# Side-chain replacements in an antibody Fv against a YlxR domain-containing protein

Target, a YlxR domain-containing protein from Bacillota: MKVKKVPLRKCIVCQEMYPKKELLRVVRTPDEQILIDPSGRASGRGTYVCQKESCRTPDTFTAGKWKKVLERALNTSISQEQYENFREKWLEMMGK

Starting Fv: VH: DVQLQESGPSLVKPSQTLSLTCSVTGDVESIYGVSWIRKFPGNRLEYMGFVLRRGVTFYNPSLKSRISITRDTSKNQYYLDLNSVTTEDTATYYCANLLLEYWGQGTLVTVSA VL: DIVLTQSPATLSVTPGNSVSLSCRASQSVDAFLHWYQQKSHESPRLLIKYASTLVSGIPSRFSGSGSGTDFTLSINSVETEDFGMYFCQQEYSFPATFGGGTKLEIK

Computed backbone of the complex, before any changes:
Amino acid sequence: MKVKKVPLRKCIVCQEMYPKKELLRVVRTPDEQILIDPSGRASGRGTYVCQKESCRTPDTFTAGKWKKVLERALNTSISQEQYENFREKWLEMMGK
Amino acid sequence: DVQLQESGPSLVKPSQTLSLTCSVTGDVESIYGVSWIRKFPGNRLEYMGFVLRRGVTFYNPSLKSRISITRDTSKNQYYLDLNSVTTEDTATYYCANLLLEYWGQGTLVTVSA
Amino acid sequence: DIVLTQSPATLSVTPGNSVSLSCRASQSVDAFLHWYQQKSHESPRLLIKYASTLVSGIPSRFSGSGSGTDFTLSINSVETEDFGMYFCQQEYSFPATFGGGTKLEIK
């Protein structure tokens, strides 16, 4: 009997593994935009944040050190403007 | 434009709880949460913590478990409770948006026997 | 916590002259440093964000520079309305912290 395997991904904050469908994806698109990708369908290199309150805290992307964390996870430089736009969208999502 | 305004008592006795309200008016949709900041006599500013509109909080560890920040989204109000105050908690208290771009006018709270 | 040290504590200037205010961080904050003005009986007013970006509506005589640990706020040709307190604030690491301030006063 084979059990269907659920794809797992690592949360960049806590480093724990979760089913991909439970994670919020952040993506670097082929045209070098940094986006929040709720559907998980955007093209590009992705990283993930789980739904734990300790990982989705506003400090996660409010404090500037997270720019470096995202750059490493997405293997790219992120301009100040790109980071500000991303952070604004993150805070907007967290405020819902 | 958005406006923030603090309200609450100006005098609190030691060992009591300091309770303040931040009322948000105008473009309330632009506020994703509120930060609380205080300014001590002598001009030292201390960031206290924030609450998101969704209710997620994060507090300065220096205030340990004395602080509670809450909100009522139906009233566009955000609340600060600081327990077990001493005279060292005498300060002007401000609320601001999360990124500290828009500040209320501030309210002086004196802790005195 | 990241400590921000502002110098000088008080700076006396004749209107029309230019001044520079210093903010030094205990560790790198990259460009995540902001400058505020606070006049007596007023709330803080954001002047410069991210070390060097002038906020809309702030006079162009204000400018900011620096990155990492050493930051400067410059005021070219100080006007009488500029007197008051100036604070730097970092948002690189939680909690946000503020410098001790520089009082700009008339000479």

The starting Fv sits across a target loop containing P58 and D59 and two helical stretches, G64 to K68 and Q80 to G95. The heavy chain covers the loop and the region from L91 to G95, while the light chain meets G64, the neighbouring lysines and the region from Q80 to R87.

All structures and effects described here are computed predictions, and real binding may differ. Binder residues are labelled heavy or light and numbered sequentially along each chain; unlabelled residues belong to the target.

## 1. Heavy L52Q and R53S, light F32I and Y92L

In the starting design, heavy L52 rests on P58 and M94, and heavy R53 grazes G95. Light F32 lies against G64, K67 and Y83, and light Y92 makes backbone hydrogen bonds with G64 and K65. Evaluated together, the four replacements hurt predicted binding. The mutant cannot be placed reliably on the target. Losing two aromatic rings may matter, but no single replacement can be blamed.

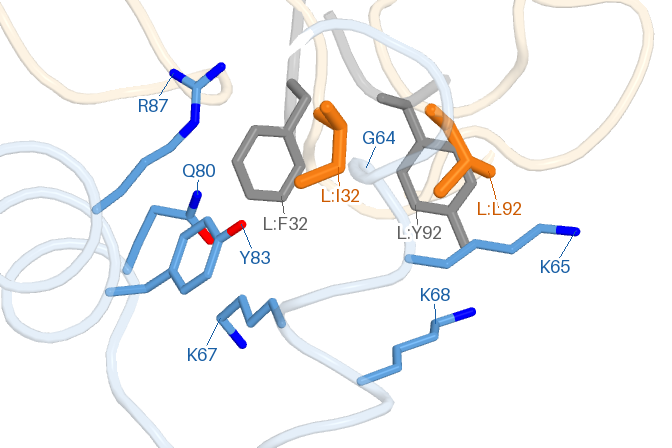
Light Y92L and F32I near G64, K65, K67 and Y83, with old side chains gray, new ones orange and target residues blue. In every panel, a dashed line is a polar contact in that particular model; the text counts only contacts that most of the models share.

## 2. Heavy F50I, light F32P, Y50F and S93P

Heavy F50 contacts P58, light F32 covers G64, K67 and Y83, and light S93 brushes A63. Light Y50 lies along Q80, E84 and R87, hydrogen bonding to the last. This combination is of interest because it impairs modelled binding. No dependable pose emerges, possibly because the prolines distort the light-chain loops or because phenylalanine lacks the tyrosine hydroxyl.

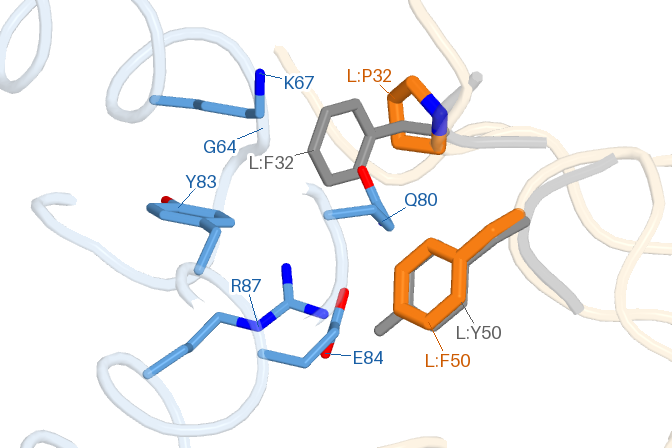
Light Y50F and F32P, laid onto the earlier pose, with G64, Y83, E84 and R87.

## 3. Heavy R53I and T57A, light D30T and S93Y

Light D30 forms a salt bridge with K68. Heavy R53 and light S93 only skim G95 and A63, respectively, and heavy T57 has no stable contact. Versus the running best, the mutant is predicted to bind worse. Its placement is uncertain, although loss of the charge facing K68 is a plausible contributor.

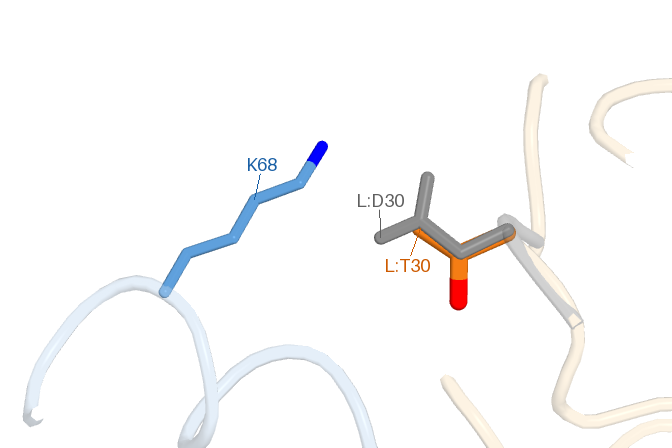
Light D30T, laid onto the earlier pose, with K68.

## 4. Light F32R

The ring of light F32, in CDR-L1, sits against G64, K67 and Y83. In the prediction, arginine here appears to impair binding. The model settles on no clear complex. A flexible cation probably substitutes poorly for a flat, nonpolar ring, especially beside the positive K67.

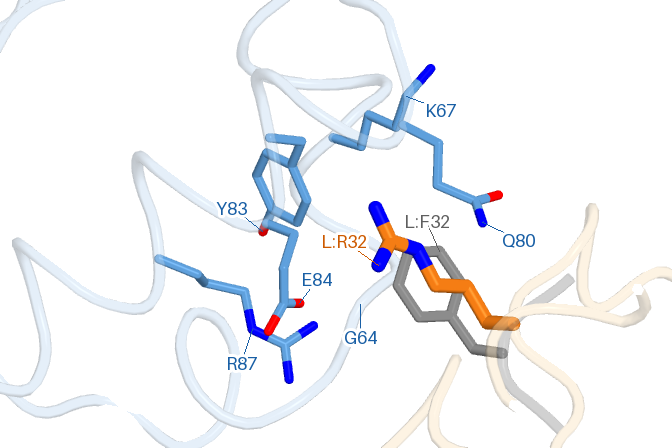
Light F32R with G64, K67, Q80 and Y83.

## 5. Heavy V34L

Heavy V34, in CDR-H1, makes no lasting contact with the target. Swapped into the running best, leucine greatly boosts predicted binding, and it is carried forward.

The leucine has no lasting contact either, but other residues gain them. Heavy Y32 hydrogen bonds to E88, heavy F50 reaches D59 and heavy R54 forms a salt bridge with E53, while light Y50 loses its packing against R87. The larger side chain may act from within the Fv, adjusting how the heavy-chain loops are presented.

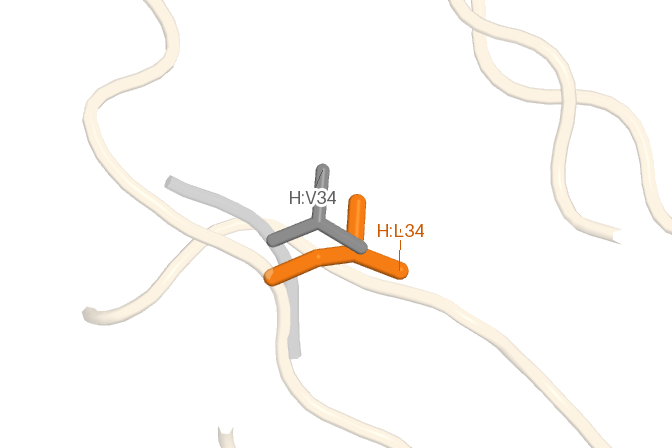
Heavy V34L, with no target residue close enough to be drawn.

## 6. Light D30E

Light D30 pairs with K68, and glutamate offers the same charge on a side chain one methylene longer. With this replacement made, the running best is expected to remain by far the better binder. Light E30 holds no steady contact, and packing is lost between heavy F50 and D59 and between heavy R54 and M94. In this setting, the salt bridge seems to depend on geometry as well as charge.

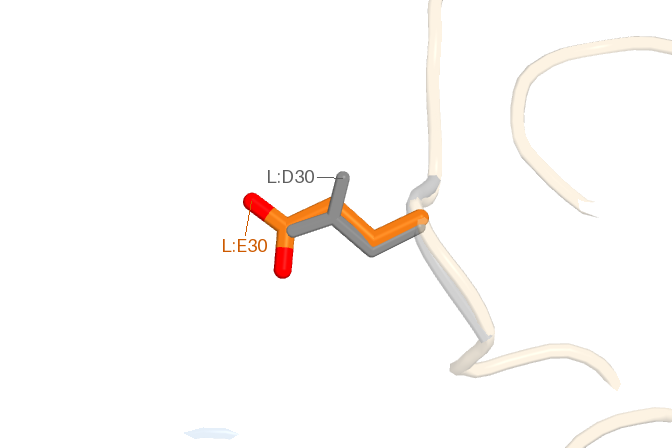
Light D30E, with the old binder laid onto the new pose and no target residue near enough to draw.

## 7. Light E91V

Light E91, in CDR-L3, forms a salt bridge with R87 and a backbone hydrogen bond with G64. When valine is evaluated here, computed binding suffers badly. The backbone bond survives, but the salt bridge disappears, along with the heavy Y32 bond to E88 and the contacts of heavy F50 and light F94 with D59. The carboxylate probably helps position the whole Fv.

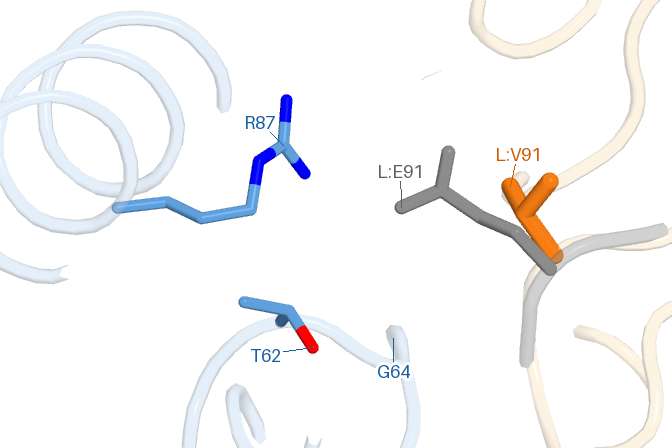
Light E91V with T62, G64 and R87.

## 8. Heavy L52Y and F58L, light F32V and F94L

On the target loop, heavy L52 touches P58, heavy F58 touches T57 and D59, and light F94 touches D59. Light F32 spans G64, K67, Q80 and Y83. The mutant merits a look because it severely impairs predicted binding.

The Fv docks differently. Heavy Y52 hydrogen bonds to E84 and lies against R87, E88 and L91, while heavy L58 makes only glancing contacts. Light V32 meets G64 and K65, and light L94 meets D59 and A63. Trading three phenylalanines for smaller side chains may remove the surface that held the earlier pose.

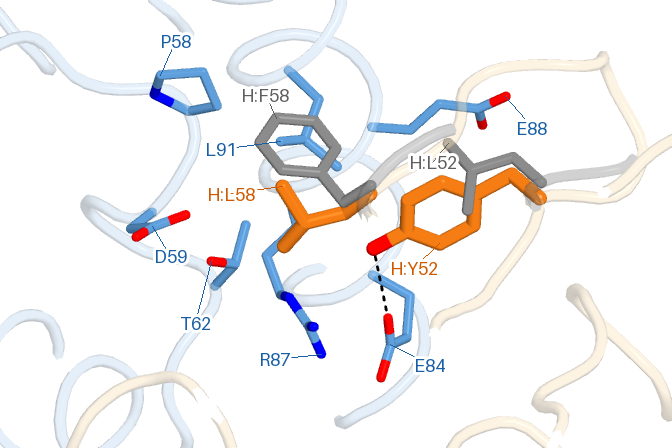
Heavy L52Y and F58L, with the old binder laid onto the new pose, near P58, D59, E84 and L91.

## 9. Heavy V56I and L99F, light D30M and S93R

Heavy L99 nestles against T62, R87 and L91, and light D30 pairs with K68. Heavy V56 skims E53 and T57, as light S93 does A63 and K65. Against the running best, this mutant binds far worse in the model. No reliable pose is available to interpret, but removing an acid and adding arginine near K65 and K68 is likely to be electrostatically unfavourable.

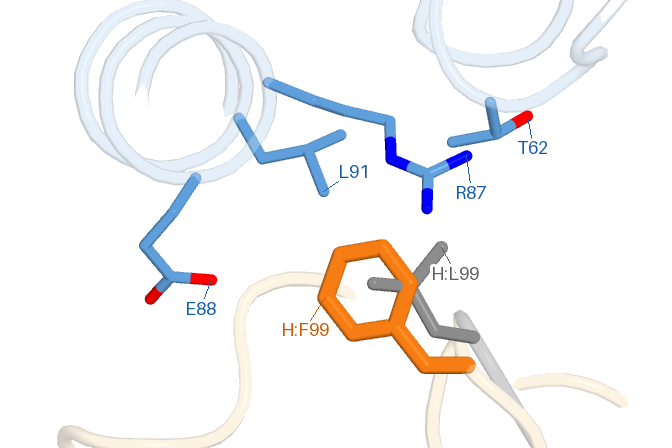
Heavy L99F, laid onto the earlier pose, with T62, R87, E88 and L91.

## 10. Heavy L52W, R54N, F58N and L99F

Heavy L52 contacts P58, heavy F58 contacts T57 and D59, and heavy L99 contacts T62, R87 and L91. Heavy R54 pairs with E53, bonds to the M94 backbone and rests on M94 and K96. Together the replacements appear to improve predicted binding, and all four are kept.

The pose shifts. Heavy W52 lies on E88 and L91 and hydrogen bonds to E92, while heavy F99 meets R87 and E88. Heavy N54 bonds to the backbone of L91 and E92, and heavy N58 bonds to D59. Heavy R53 gains a salt bridge with E92, though heavy Y32 loses its E88 bond and some packing. Larger rings and amide donors plausibly suit this mixed nonpolar and acidic surface, but their contributions cannot be separated.

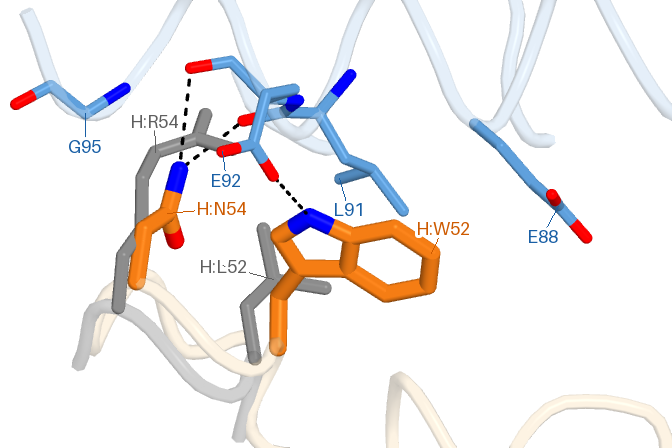
Heavy R54N and L52W, with the old binder laid onto the new pose, near E88, L91, E92 and G95.

## 11. Light V55A

Light V55, in CDR-L2, has no persistent target contact. Introduced into the running best, alanine leaves expected binding about the same and is not retained. It makes no persistent contact either, which probably explains the tolerance.

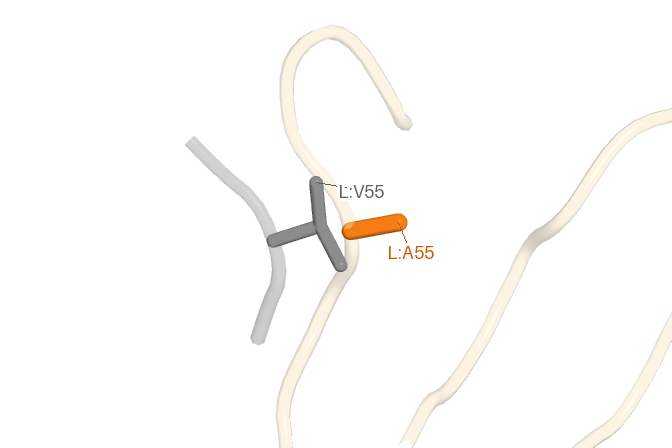
Light V55A, with no target residue within drawing range.

## 12. Heavy N54F, N58D and L98M, light Y92V

Heavy N54 bonds to the backbone of L91 and E92, heavy N58 bonds to D59, and heavy L98 grazes L91. Light Y92 lies against G64 and K65, bonding to their backbone. Should these replacements go ahead, the running best is predicted to stay much the stronger binder. The mutant has no well-defined pose. Heavy D58 may repel D59, and heavy F54 cannot make side-chain hydrogen bonds, but neither effect is isolated.

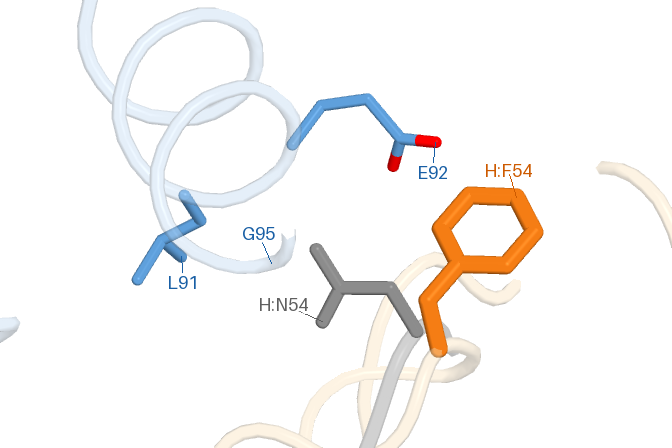
Heavy N54F, laid onto the earlier pose, with L91, E92 and G95.

## 13. Heavy V56L

Heavy V56, in CDR-H2, now sits against P58 and M94. Evaluation of leucine here shows that it helps modelled binding, and it joins the running best.

Heavy L56 only brushes T57 and P58, so its own contacts do not explain the gain. As the pose shifts, heavy Y32 regains its E88 bond and L91 contact, heavy W52 exchanges E88 and E92 for P58, and heavy F50 leaves L91. The benefit may come from this reseating.

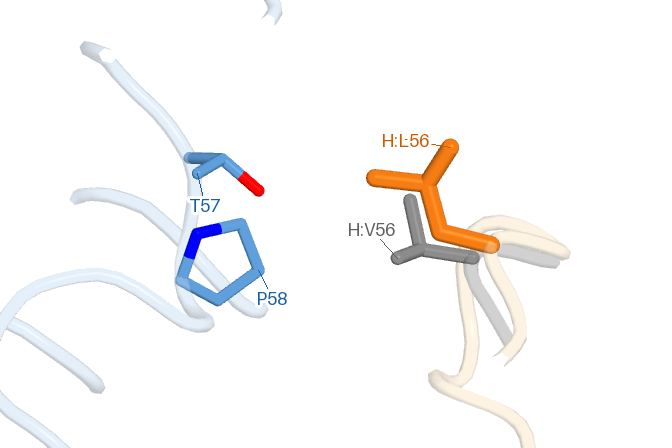
Heavy V56L, with the old binder laid onto the new pose, near T57 and P58.

## 14. Heavy W52F, N54R and L56V, light Y92D

Heavy W52 spans P58, D59 and L91, heavy N54 skims P58 and M94, and heavy L56 skims T57 and P58. Light Y92 holds G64 and K65. The set is notable for sharply impairing computed binding.

Heavy F52 meets T57, F61 and L91, heavy R54 engages E53 and M94, and heavy V56 touches E53 and T57. Light D92 touches K65 but lacks both backbone bonds. Light F32 also loses Q80 and Y83, and heavy Y32 its E88 bond. New salt bridges, including one from light K49 to E84, apparently cannot offset these losses.

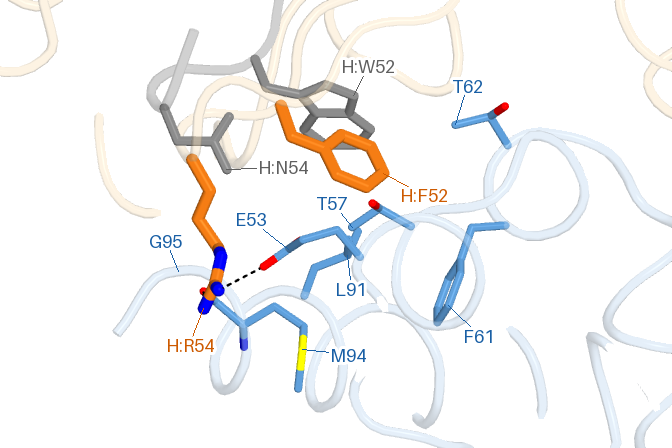
Heavy W52F and N54R with E53, T57, F61, L91 and M94.

## 15. Heavy L56A

Heavy L56 makes only marginal contact with T57 and P58. Compared with the running best, the alanine mutant is expected to bind far worse. Heavy A56 still grazes P58. Despite gains by heavy F50 and light Y50, heavy Y32 loses its E88 bond, heavy W52 leaves D59 and heavy L98 leaves T62. Since leucine also outperforms valine, bulk here may help seat the neighbouring residues.

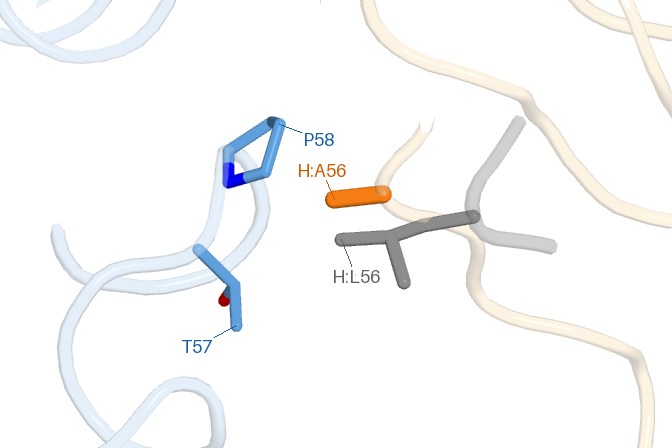
Heavy L56A with T57 and P58.

## 16. Heavy S30K, W52F and N58F, light D30E

Heavy S30 has no stable contact, heavy W52 covers P58, D59 and L91, heavy N58 bonds to D59, and light D30 pairs with K68. The replacements appear to weaken predicted binding greatly.

Heavy K30 just reaches E88, heavy F52 moves to T57 and F61, and heavy F58 rests on P58 and D59 without a hydrogen bond. Heavy Y32 again loses its E88 bond. Light E30 keeps the K68 salt bridge this time, so the heavy-chain replacements may be the greater burden.

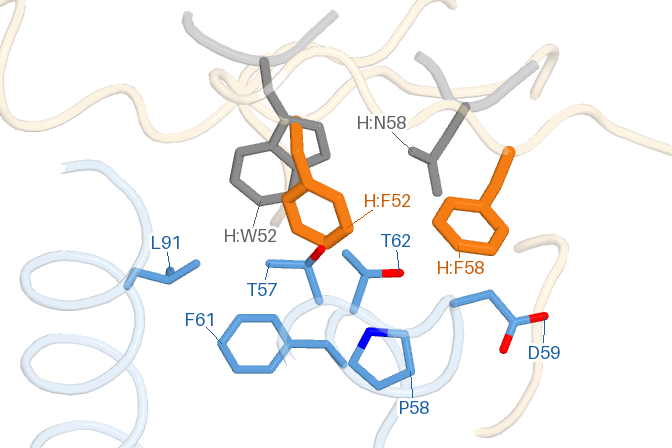
Heavy W52F and N58F with T57, P58, D59 and F61.

## 17. Light E91K

Light E91 still pairs with R87 and bonds to the G64 backbone. Placed in the running best, lysine strongly impairs modelled binding. The Fv adopts a different pose, with light K91 contacting G95 and K96 at the end of the target chain. Loss of the salt bridge, compounded by repulsion from R87, is the likely cause.

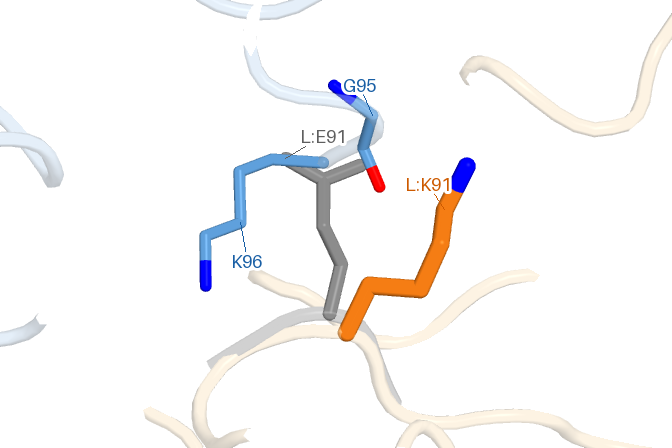
Light E91K, with the old binder laid onto the new pose, near G95 and K96.

## The final design and what the target favours

The best design overall is mutant 13, carrying heavy V34L, L52W, R54N, V56L, F58N and L99F with an unchanged light chain. Its interface is modelled with confidence, and it is predicted to bind far better than the starting Fv.

Final Fv: VH: DVQLQESGPSLVKPSQTLSLTCSVTGDVESIYGLSWIRKFPGNRLEYMGFVWRNGLTNYNPSLKSRISITRDTSKNQYYLDLNSVTTEDTATYYCANLFLEYWGQGTLVTVSA VL: DIVLTQSPATLSVTPGNSVSLSCRASQSVDAFLHWYQQKSHESPRLLIKYASTLVSGIPSRFSGSGSGTDFTLSINSVETEDFGMYFCQQEYSFPATFGGGTKLEIK

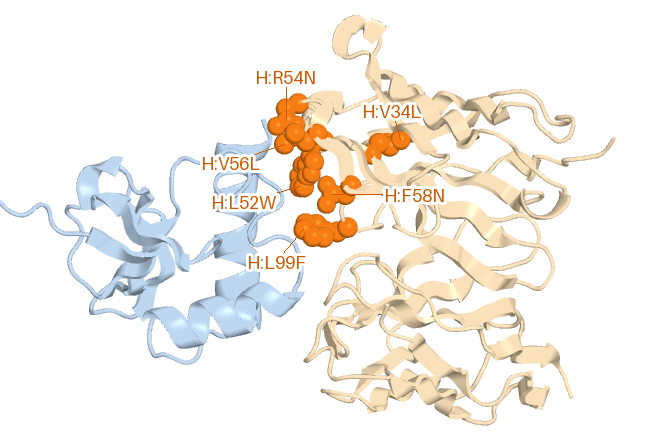
The final complex, with the target pale blue, the binder pale orange and side chains that differ from the start as orange spheres.

On the light chain, the predictions favour acids facing the target's basic residues, namely glutamate at light 91 for R87 and aspartate at light 30 for K68. They also favour phenylalanine at light 32, against G64, K67, Q80 and Y83. Single replacements support all three. Light Y50 bonds to R87 and light Y92 to the backbone of G64 and K65, although both are tested only in combinations.

On the heavy chain, the favoured arrangement surrounds L91 with large aromatic or aliphatic side chains at heavy 32, 52, 98 and 99. Heavy W52 also covers P58, while heavy Y32 and N58 hydrogen bond to E88 and D59, respectively. These roles rest on contacts and grouped replacements, whereas leucine at heavy 34 and at heavy 56 is individually favoured despite little or no direct contact.

The predictions argue against positive charge at light 32 or 91, removing the acid at light 91, lengthening the one at light 30, and shrinking heavy 56. More tentatively, they disfavour trading the interface's aromatic side chains for smaller ones at heavy 52, light 32 and light 92.